# Fitting a minibinder to a lambda repressor-like DNA-binding protein

This site on a lambda repressor-like DNA-binding protein posed a problem of mixed chemistry. Its helices displayed leucines, isoleucines and aromatic rings beside charged and amide side chains, so a binder had to cover greasy surface without stranding polar groups away from water.

The target sequence: MQTLAEIIKEYRSEHNLSLREFSNLCGVSHTYIDKIEKNRDPRNGKAVEPTLDMLEKMSFGLNLTLKELLTKLGKIQPNTQQDDELLKKVNSKEDNEVNELINRLASLDSDDKNAIKKMIDNAYYKAVNTKKE

The starting design, an 81-residue minibinder with three helices: MSEEERRKDIKTGAQYIALVAVYDFIEERKKEGKEATNEELRNVFNKAFRKYRFMLVTGEIDVETFMKDIRANEREFRKLQ

Computed backbone of the complex, before any changes:
């Protein structure tokens, strides 16, 4: 179990990211990330407790799912369906988004699936070979 | 473009690449005479999504180049909205 401050500091150090760079990846203010890393609100000296929405934004910047971040923080237990309302909400949201995308793919006929795959593969190839020297 | 547009494009791009991973997994299971479970498909999706989202964030996959091609084929990709 790690604190959010520890997770962010380790990630930024590992990837050589400034506070501002990391805040931009998250879509969260630089000031707020600073408060999280210091684990203090400078206005009252108390620990900063992010909302679920803020944790979701920070998970994006940390390259984690929200569920993975909550597990690292010790706020949920992996592979448990205990009657924790937080775990239920997180599982339902993540599963619904993914299920909808998979269902959209599955609803396409073979020709459409193959065409979409080819277009994505081609776009990927171009995008990884974009070099400006 | 705006940072918000960039983040949306990164999410969309990672989702599309992850869907290809799902498609490939389904096709491999078909060749083995097996059916993929919904849980397996979600796991494949989530693993691929995380990998490719990071590559888009770091610029290893250039999101502007990738999404330009996607938008050039808007008719087909609208089916995935």

Every structure and binding effect described here was computed rather than measured. Each round applied its swaps to the parent sequence, meaning the best design so far. Residues belong to the binder unless labelled as the target's.

## Round 1: K to H at position 11, Y to I at position 23

In helix 1, K11 grazed target E97, while Y23 lay against target K113 and K117 and hydrogen-bonded to target N114. The binder bearing these swaps was predicted to perform like the parent sequence, which was kept.

H11 remained peripheral. I23 lost the hydrogen bond but retained the lysine contacts and reached target L105, suggesting that nonpolar packing could suffice here.

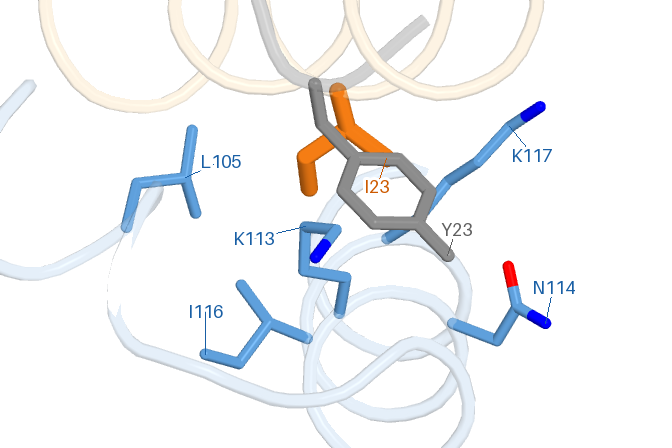
Y to I at position 23 near target K113, N114 and K117, with the old side chain gray, the new one orange and target residues blue. These views use one predicted model apiece and draw its polar contacts as dashes; the text follows the consensus of the predictions, so the two can differ.

## Round 2: F to M at position 45, Y to I at position 52

In helix 2, F45 covered target V98 and L101, and Y52 touched target Y124. Introducing the swaps gave no shift in predicted binding, and neither was adopted.

M45 held only target V98, and I52 made no lasting contact. Neither ring appeared essential.

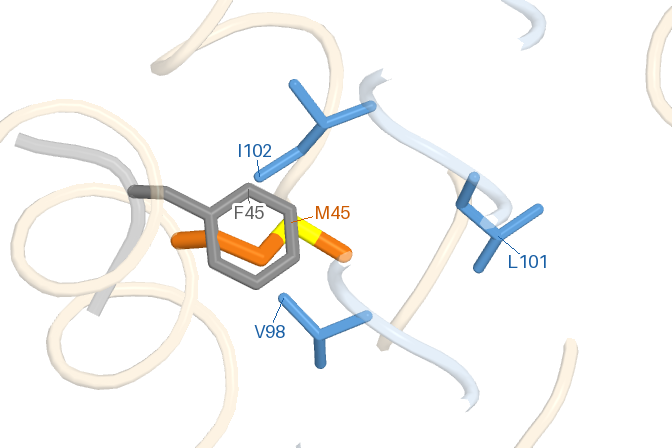
F to M at position 45 near target V98, L101 and I102.

## Round 3: R to V at position 7, F to W at position 66, F to Y at position 77

R7 in helix 1 hydrogen-bonded to the backbone of target N24. In helix 3, F66 nestled among target I120, A123, Y124 and A127, while F77 met target I116, M119 and I120. When these swaps entered the parent sequence, predicted binding declined, and they were dropped.

The binder shifted, bringing V7 to target K89 and V90. W66 lost target A127, and Y77 bonded to the backbone of target I120. Larger rings may have fitted poorly, though losing the arginine could also have mattered.

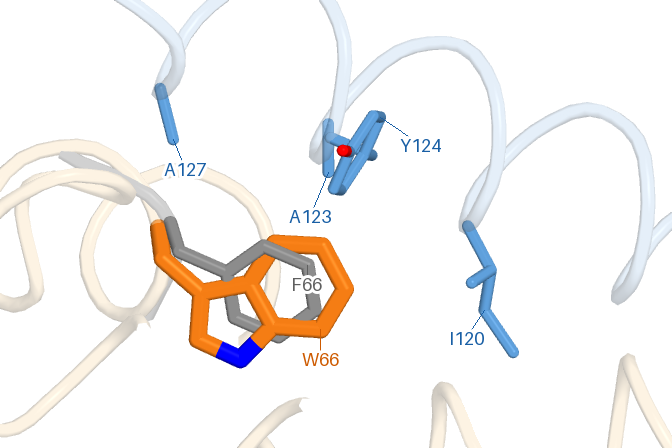
F to W at position 66 near target I120, A123 and Y124, with the old binder overlaid on the new pose.

## Round 4: Q to N at position 15, Y to T at position 16, R to K at position 42

In helix 1, Q15 touched target L101 and Y16 touched target I120. R42 in helix 2 rested on target V98, forming a salt bridge with target D95 and a hydrogen bond with target N99. In this variant, modelled recognition was intact, and the parent sequence stayed.

N15 and T16 preserved their contacts. K42 kept only target V98, so arginine's polar links seemed dispensable here.

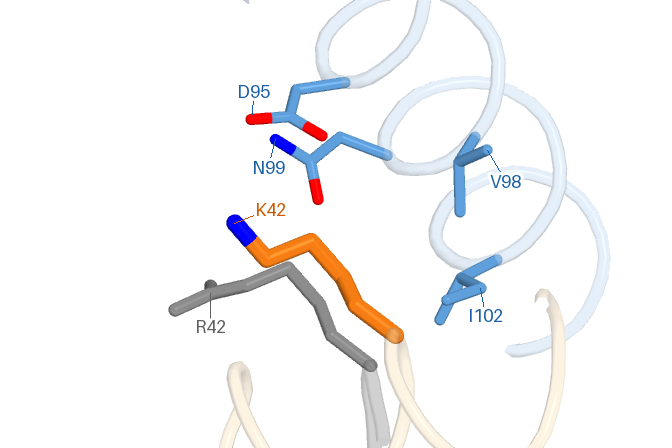
R to K at position 42 near target D95, V98 and N99.

## Round 5: Y to P at position 16, L to F at position 19, F to I at position 77

Y16 and F77 shared target I120, while L19 in helix 1 sat against target L101, I102 and L105. The variant was a worse predicted binder than the parent sequence and was discarded.

F19 lost target I102, and I77 retained only target I120. P16 still touched that residue, but proline lacks a backbone amide hydrogen and may have strained the helix. These effects could not be separated.

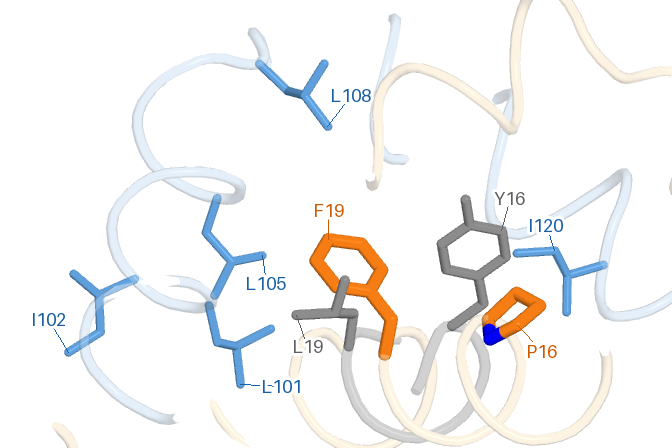
L to F at position 19 and Y to P at position 16 near target L101, L105 and I120.

## Round 6: V to R at position 20, E to W at position 76

V20 in helix 1 contacted target K117 and I120, and E76 in helix 3 contacted target M119. The swaps yielded a binder predicted to equal the parent sequence, which remained.

R20 formed a salt bridge with target D121 but approached the positive target K117, perhaps cancelling the benefit. W76 spread onto target D112 and A115 without evident reward.

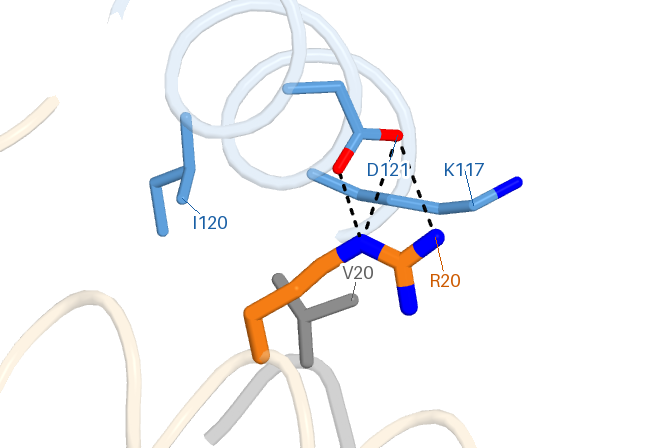
V to R at position 20 near target K117, I120 and D121.

## Round 7: R to Y at position 42, D to E at position 69, F to M at position 77

R42 paired with target D95, D69 in helix 3 paired with target K126, and F77 covered target I116, M119 and I120. The binder bearing these swaps matched the parent sequence in prediction and did not replace it.

Y42 hydrogen-bonded to target D95 and still covered target V98. E69 kept its salt bridge, and flexible M77 reached target I116 and I120. Each apparently preserved enough of the old role.

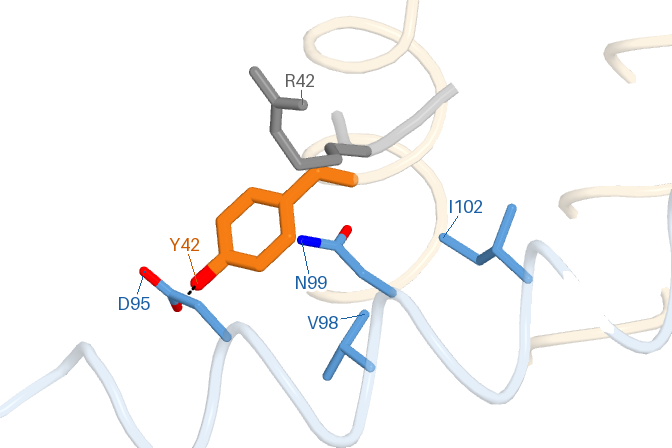
R to Y at position 42 near target D95, V98 and N99.

## Round 8: V to I at position 20, T to I at position 65, N to V at position 73

V20 touched target K117 and I120. In helix 3, T65 hydrogen-bonded to target T130, and N73 met target M119. Introducing the swaps left computed binding level, so the parent sequence stood.

I20 kept its neighbours, I65 gave up the hydrogen bond, and V73 added target I120. Extra nonpolar contact may have balanced the polar loss.

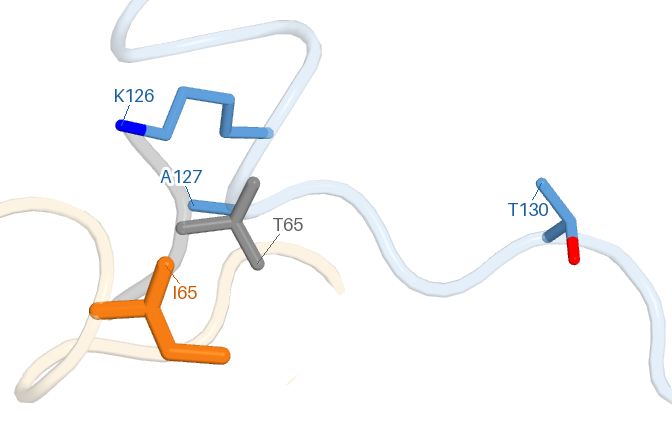
T to I at position 65 near target K126, A127 and T130.

## Round 9: Y to F at position 16, D to E at position 62

Y16 leaned on target I120, and loop residue D62 formed a backbone-to-backbone hydrogen bond with target A127. When the swaps were introduced, predicted binding held steady, and neither was retained.

Both interactions survived, plausibly because neither required the tyrosine hydroxyl or a particular length of acidic side chain.

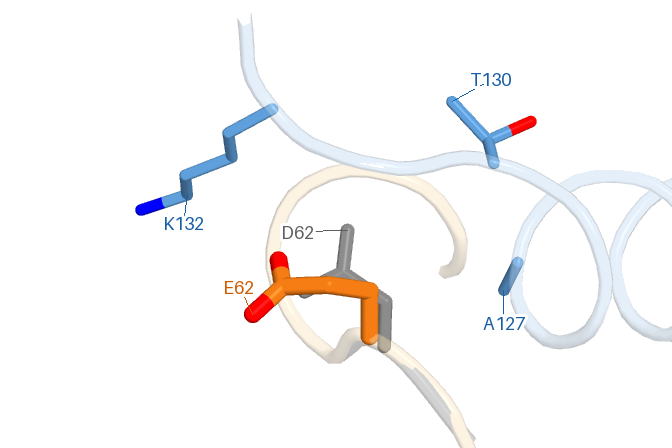
D to E at position 62 near target A127, T130 and K132.

## Round 10: F to E at position 66, N to L at position 73

F66 occupied the patch formed by target I120, A123, Y124 and A127, and N73 touched target M119. In this variant, predicted recognition was poorer, and the parent sequence stayed.

L73 added target I116 and I120, but E66 reached only target A127. A carboxylate is costly to remove from water and probably suited this nonpolar patch badly.

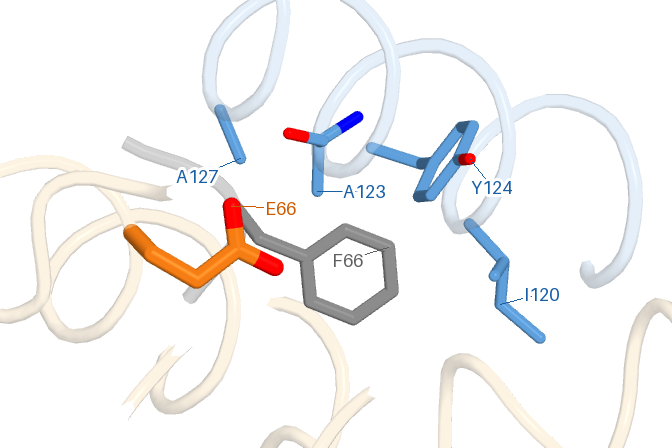
F to E at position 66 near target I120, A123, Y124 and A127.

## Round 11: G to S at position 13, R to K at position 53

G13 in helix 1 had no stable target contact. R53 in helix 2 touched target F60 and hydrogen-bonded to target N63. The variant was a better predicted binder and became the parent sequence.

K53 lay against both residues and bonded to the backbone of target F60. S13 stayed off the interface, though replacing flexible glycine may have steadied the helix. Either swap could have contributed.

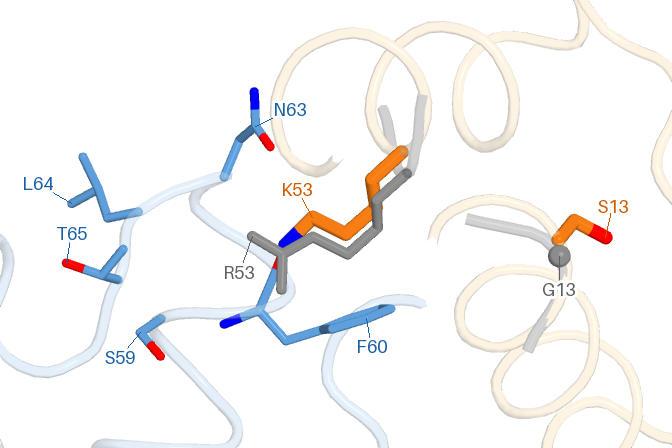
R to K at position 53 and G to S at position 13, shown with target F60 and N63.

## Round 12: Q to E at position 15, N to Y at position 46, F to E at position 54

Q15 contacted target L101. In helix 2, N46 only brushed target V98, while F54 rested on target H15 and N63. Together the swaps yielded a tighter predicted binder, and all were carried forward.

Y46 reached target T65 and V98, hydrogen-bonding to target D95 and the backbone of target E94. E15 kept its contact, and E54 largely withdrew. Tyrosine's ring and hydroxyl plausibly suited this mixed surface, although its contribution was not isolated.

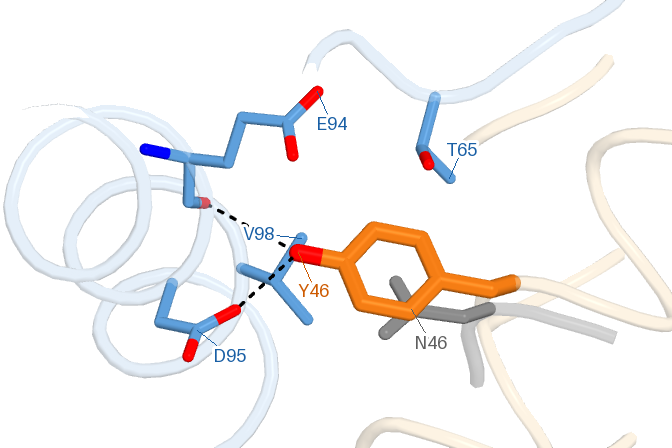
N to Y at position 46 near target T65, E94, D95 and V98.

## Round 13: Y to Q at position 23, I to F at position 61

Y23 engaged target K113, N114 and K117, while loop residue I61 touched target Y124 and V128. The binder bearing these swaps was predicted to underperform the parent sequence by far and was rejected.

The pose moved, Q23 bonded to target D83 instead, and F61 lost target V128. Glutamine may have lacked the nonpolar bulk that isoleucine had supplied, or the new ring may have crowded the loop.

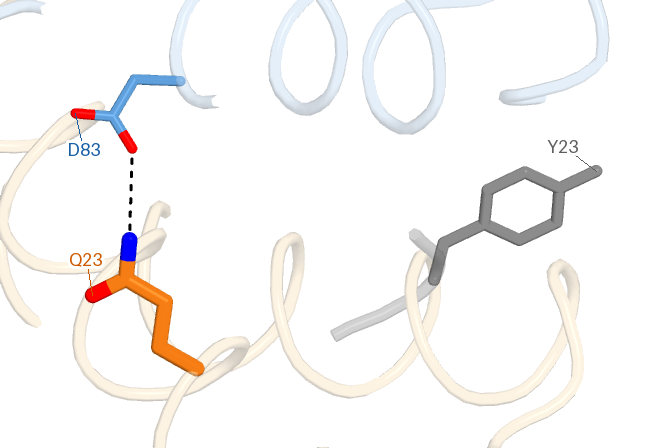
Y to Q at position 23 near target D83, with the old binder overlaid on the new pose.

## Round 14: N to D at position 38, R to N at position 42

N38 in helix 2 made no persistent contact, whereas R42 engaged target D95, V98 and N99. Introducing the swaps brought a decline in predicted binding, and they were dropped.

D38 remained uninvolved, N42 kept only the bond to target N99, and Y46 lost its bond to target D95. The tolerated lysine and tyrosine had both reached target V98, so asparagine was perhaps too short.

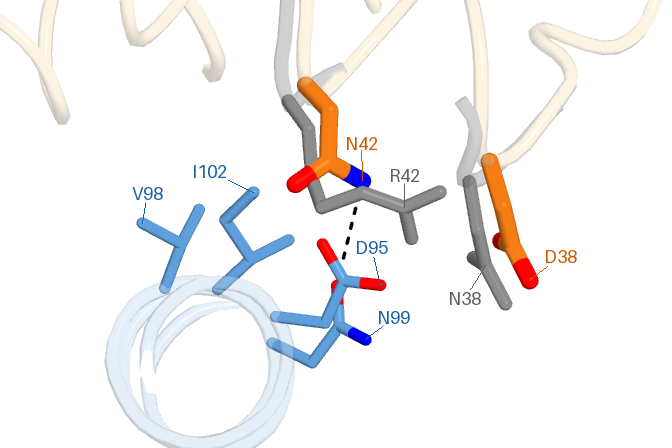
R to N at position 42 and N to D at position 38, shown with target D95, V98 and N99.

## Round 15: F to L at position 45, F to P at position 66

F45 covered target V98 and L101, and F66 filled the patch around target A123. When these swaps entered the parent sequence, predicted binding fell steeply, and neither was kept.

The binder adopted a different pose, with L45 on target E97 and P66 touching only target Y124. Proline probably disturbed helix 3 besides removing the ring, though leucine may have shared the blame.

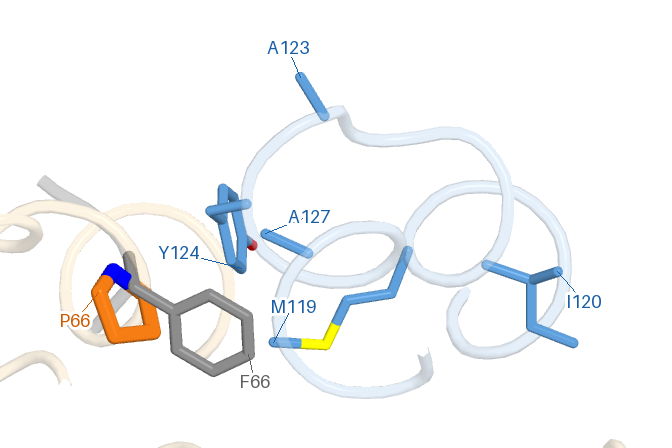
F to P at position 66 near target I120, A123 and Y124.

## Round 16: F to I at position 66, N to W at position 73

F66 spanned the patch from target I120 to A127, and N73 met target M119. In this variant, modelled recognition was far poorer, so the parent sequence stood.

In a shifted pose, I66 touched target M119 and I120, while W73 reached target L108, D112 and M119. Branched isoleucine may have substituted poorly for a flat ring, or bulky tryptophan may have displaced the helix.

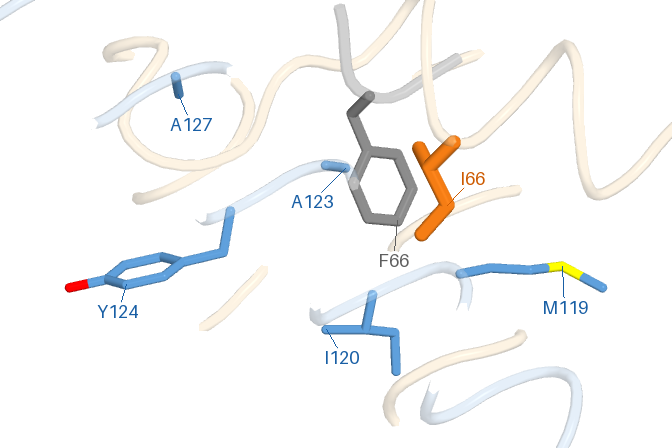
F to I at position 66 near target M119, I120 and Y124.

## Round 17: F to M at position 45, K to E at position 79, L to K at position 80

F45 touched target V98 and L101. At the end of helix 3, K79 formed a salt bridge with target D112, and L80 tucked against target R104, L105 and I116. The variant was a far worse predicted binder than the parent sequence and was discarded.

The pose shifted, and M45 added target E97, but E79 and K80 both disengaged. Since M45 had been tolerated earlier, the likelier causes were reversing one charge and placing another in a greasy niche.

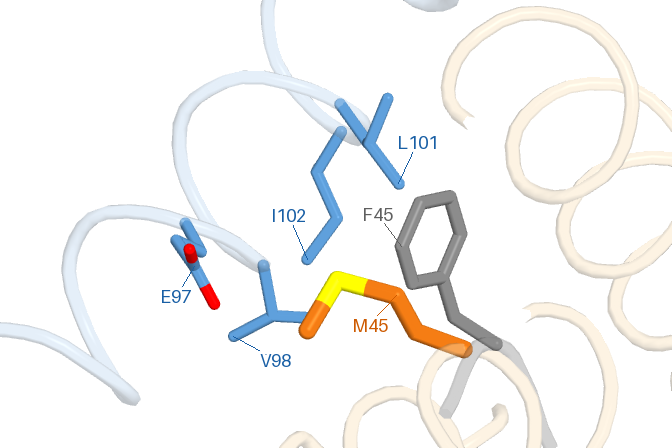
F to M at position 45 near target E97, V98 and L101.

## Round 18: V to A at position 20, D to E at position 62

V20 contacted target K117 and I120, and the D62 backbone bonded to target A127. These swaps yielded a binder computed to be equivalent to the parent sequence, which was retained.

A20 kept valine's contacts, and E62 preserved the bond while adding target T130. Both positions again seemed permissive.

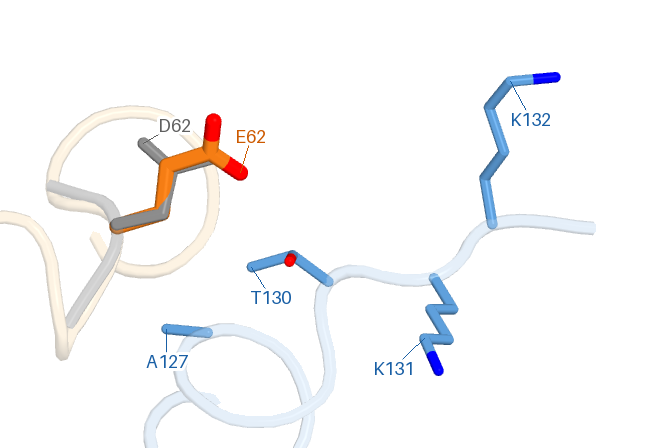
D to E at position 62 near target A127, T130 and K131.

## Round 19: I to F at position 17, R to S at position 50

I17 in helix 1 touched target Y124. R50 in helix 2 bonded to the backbone of target N63 and paired with target E68. The binder bearing these swaps was predicted to outperform the parent sequence and replaced it.

F17 spanned target I120 and Y124. S50 gave up the salt bridge but hydrogen-bonded to target N63 through both backbone and side chain. Broader nonpolar coverage, a neater polar fit or both may have explained the gain.

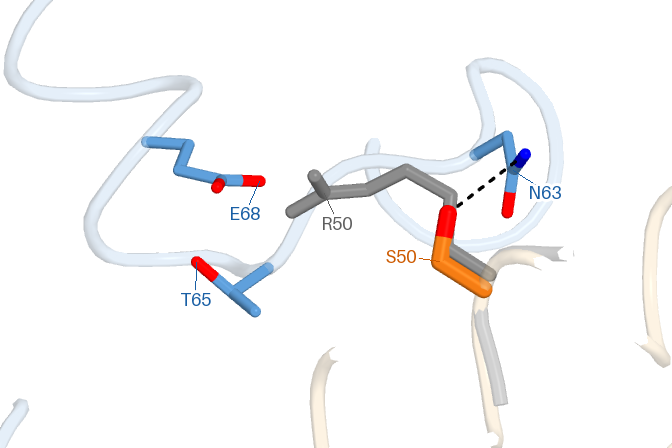
R to S at position 50 near target N63, T65 and E68.

## The resulting design

The best design combined the swaps from rounds 11, 12 and 19. It was predicted to bind far better than the start, with a confidently modelled interface.

Its sequence: MSEEERRKDIKTSAEYFALVAVYDFIEERKKEGKEATNEELRNVFYKAFSKYKEMLVTGEIDVETFMKDIRANEREFRKLQ

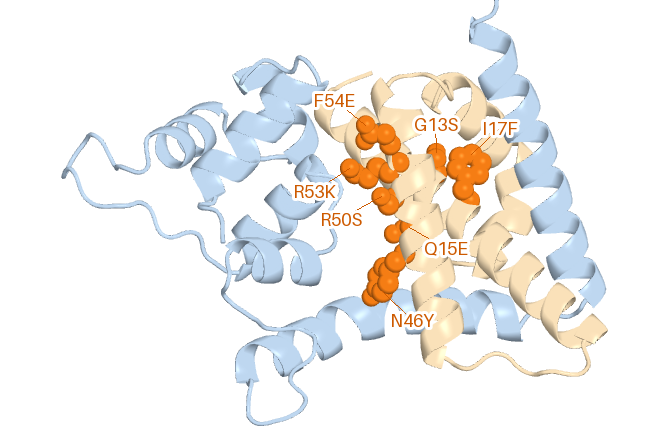
The final complex, with the target pale blue, the binder pale orange and side chains differing from the start as orange spheres.

## What this target wanted

The predictions favored nonpolar coverage of two target stretches. L19, F45 and L80 covered the one from target V98 to L105, while F17, F66 and F77 covered the one from target I116 to Y124. Methionine was tolerated at positions 45 and 77, but every variant replacing F66 fared worse, always alongside other swaps.

Around this core, the predictions favored a side chain at position 42 long enough to reach target V98, nonpolar bulk at position 23, and a positive residue at position 79 facing target D112. Y46, S50 and K53 supplied hydrogen bonds to target D95, N63 and F60 respectively, though each arrived with companion swaps.

The predictions argued against proline within the helices, charge at positions 66 or 80, and amide side chains at positions 23 or 42. Extra contacts at positions 20, 62 and 76 brought no predicted gain.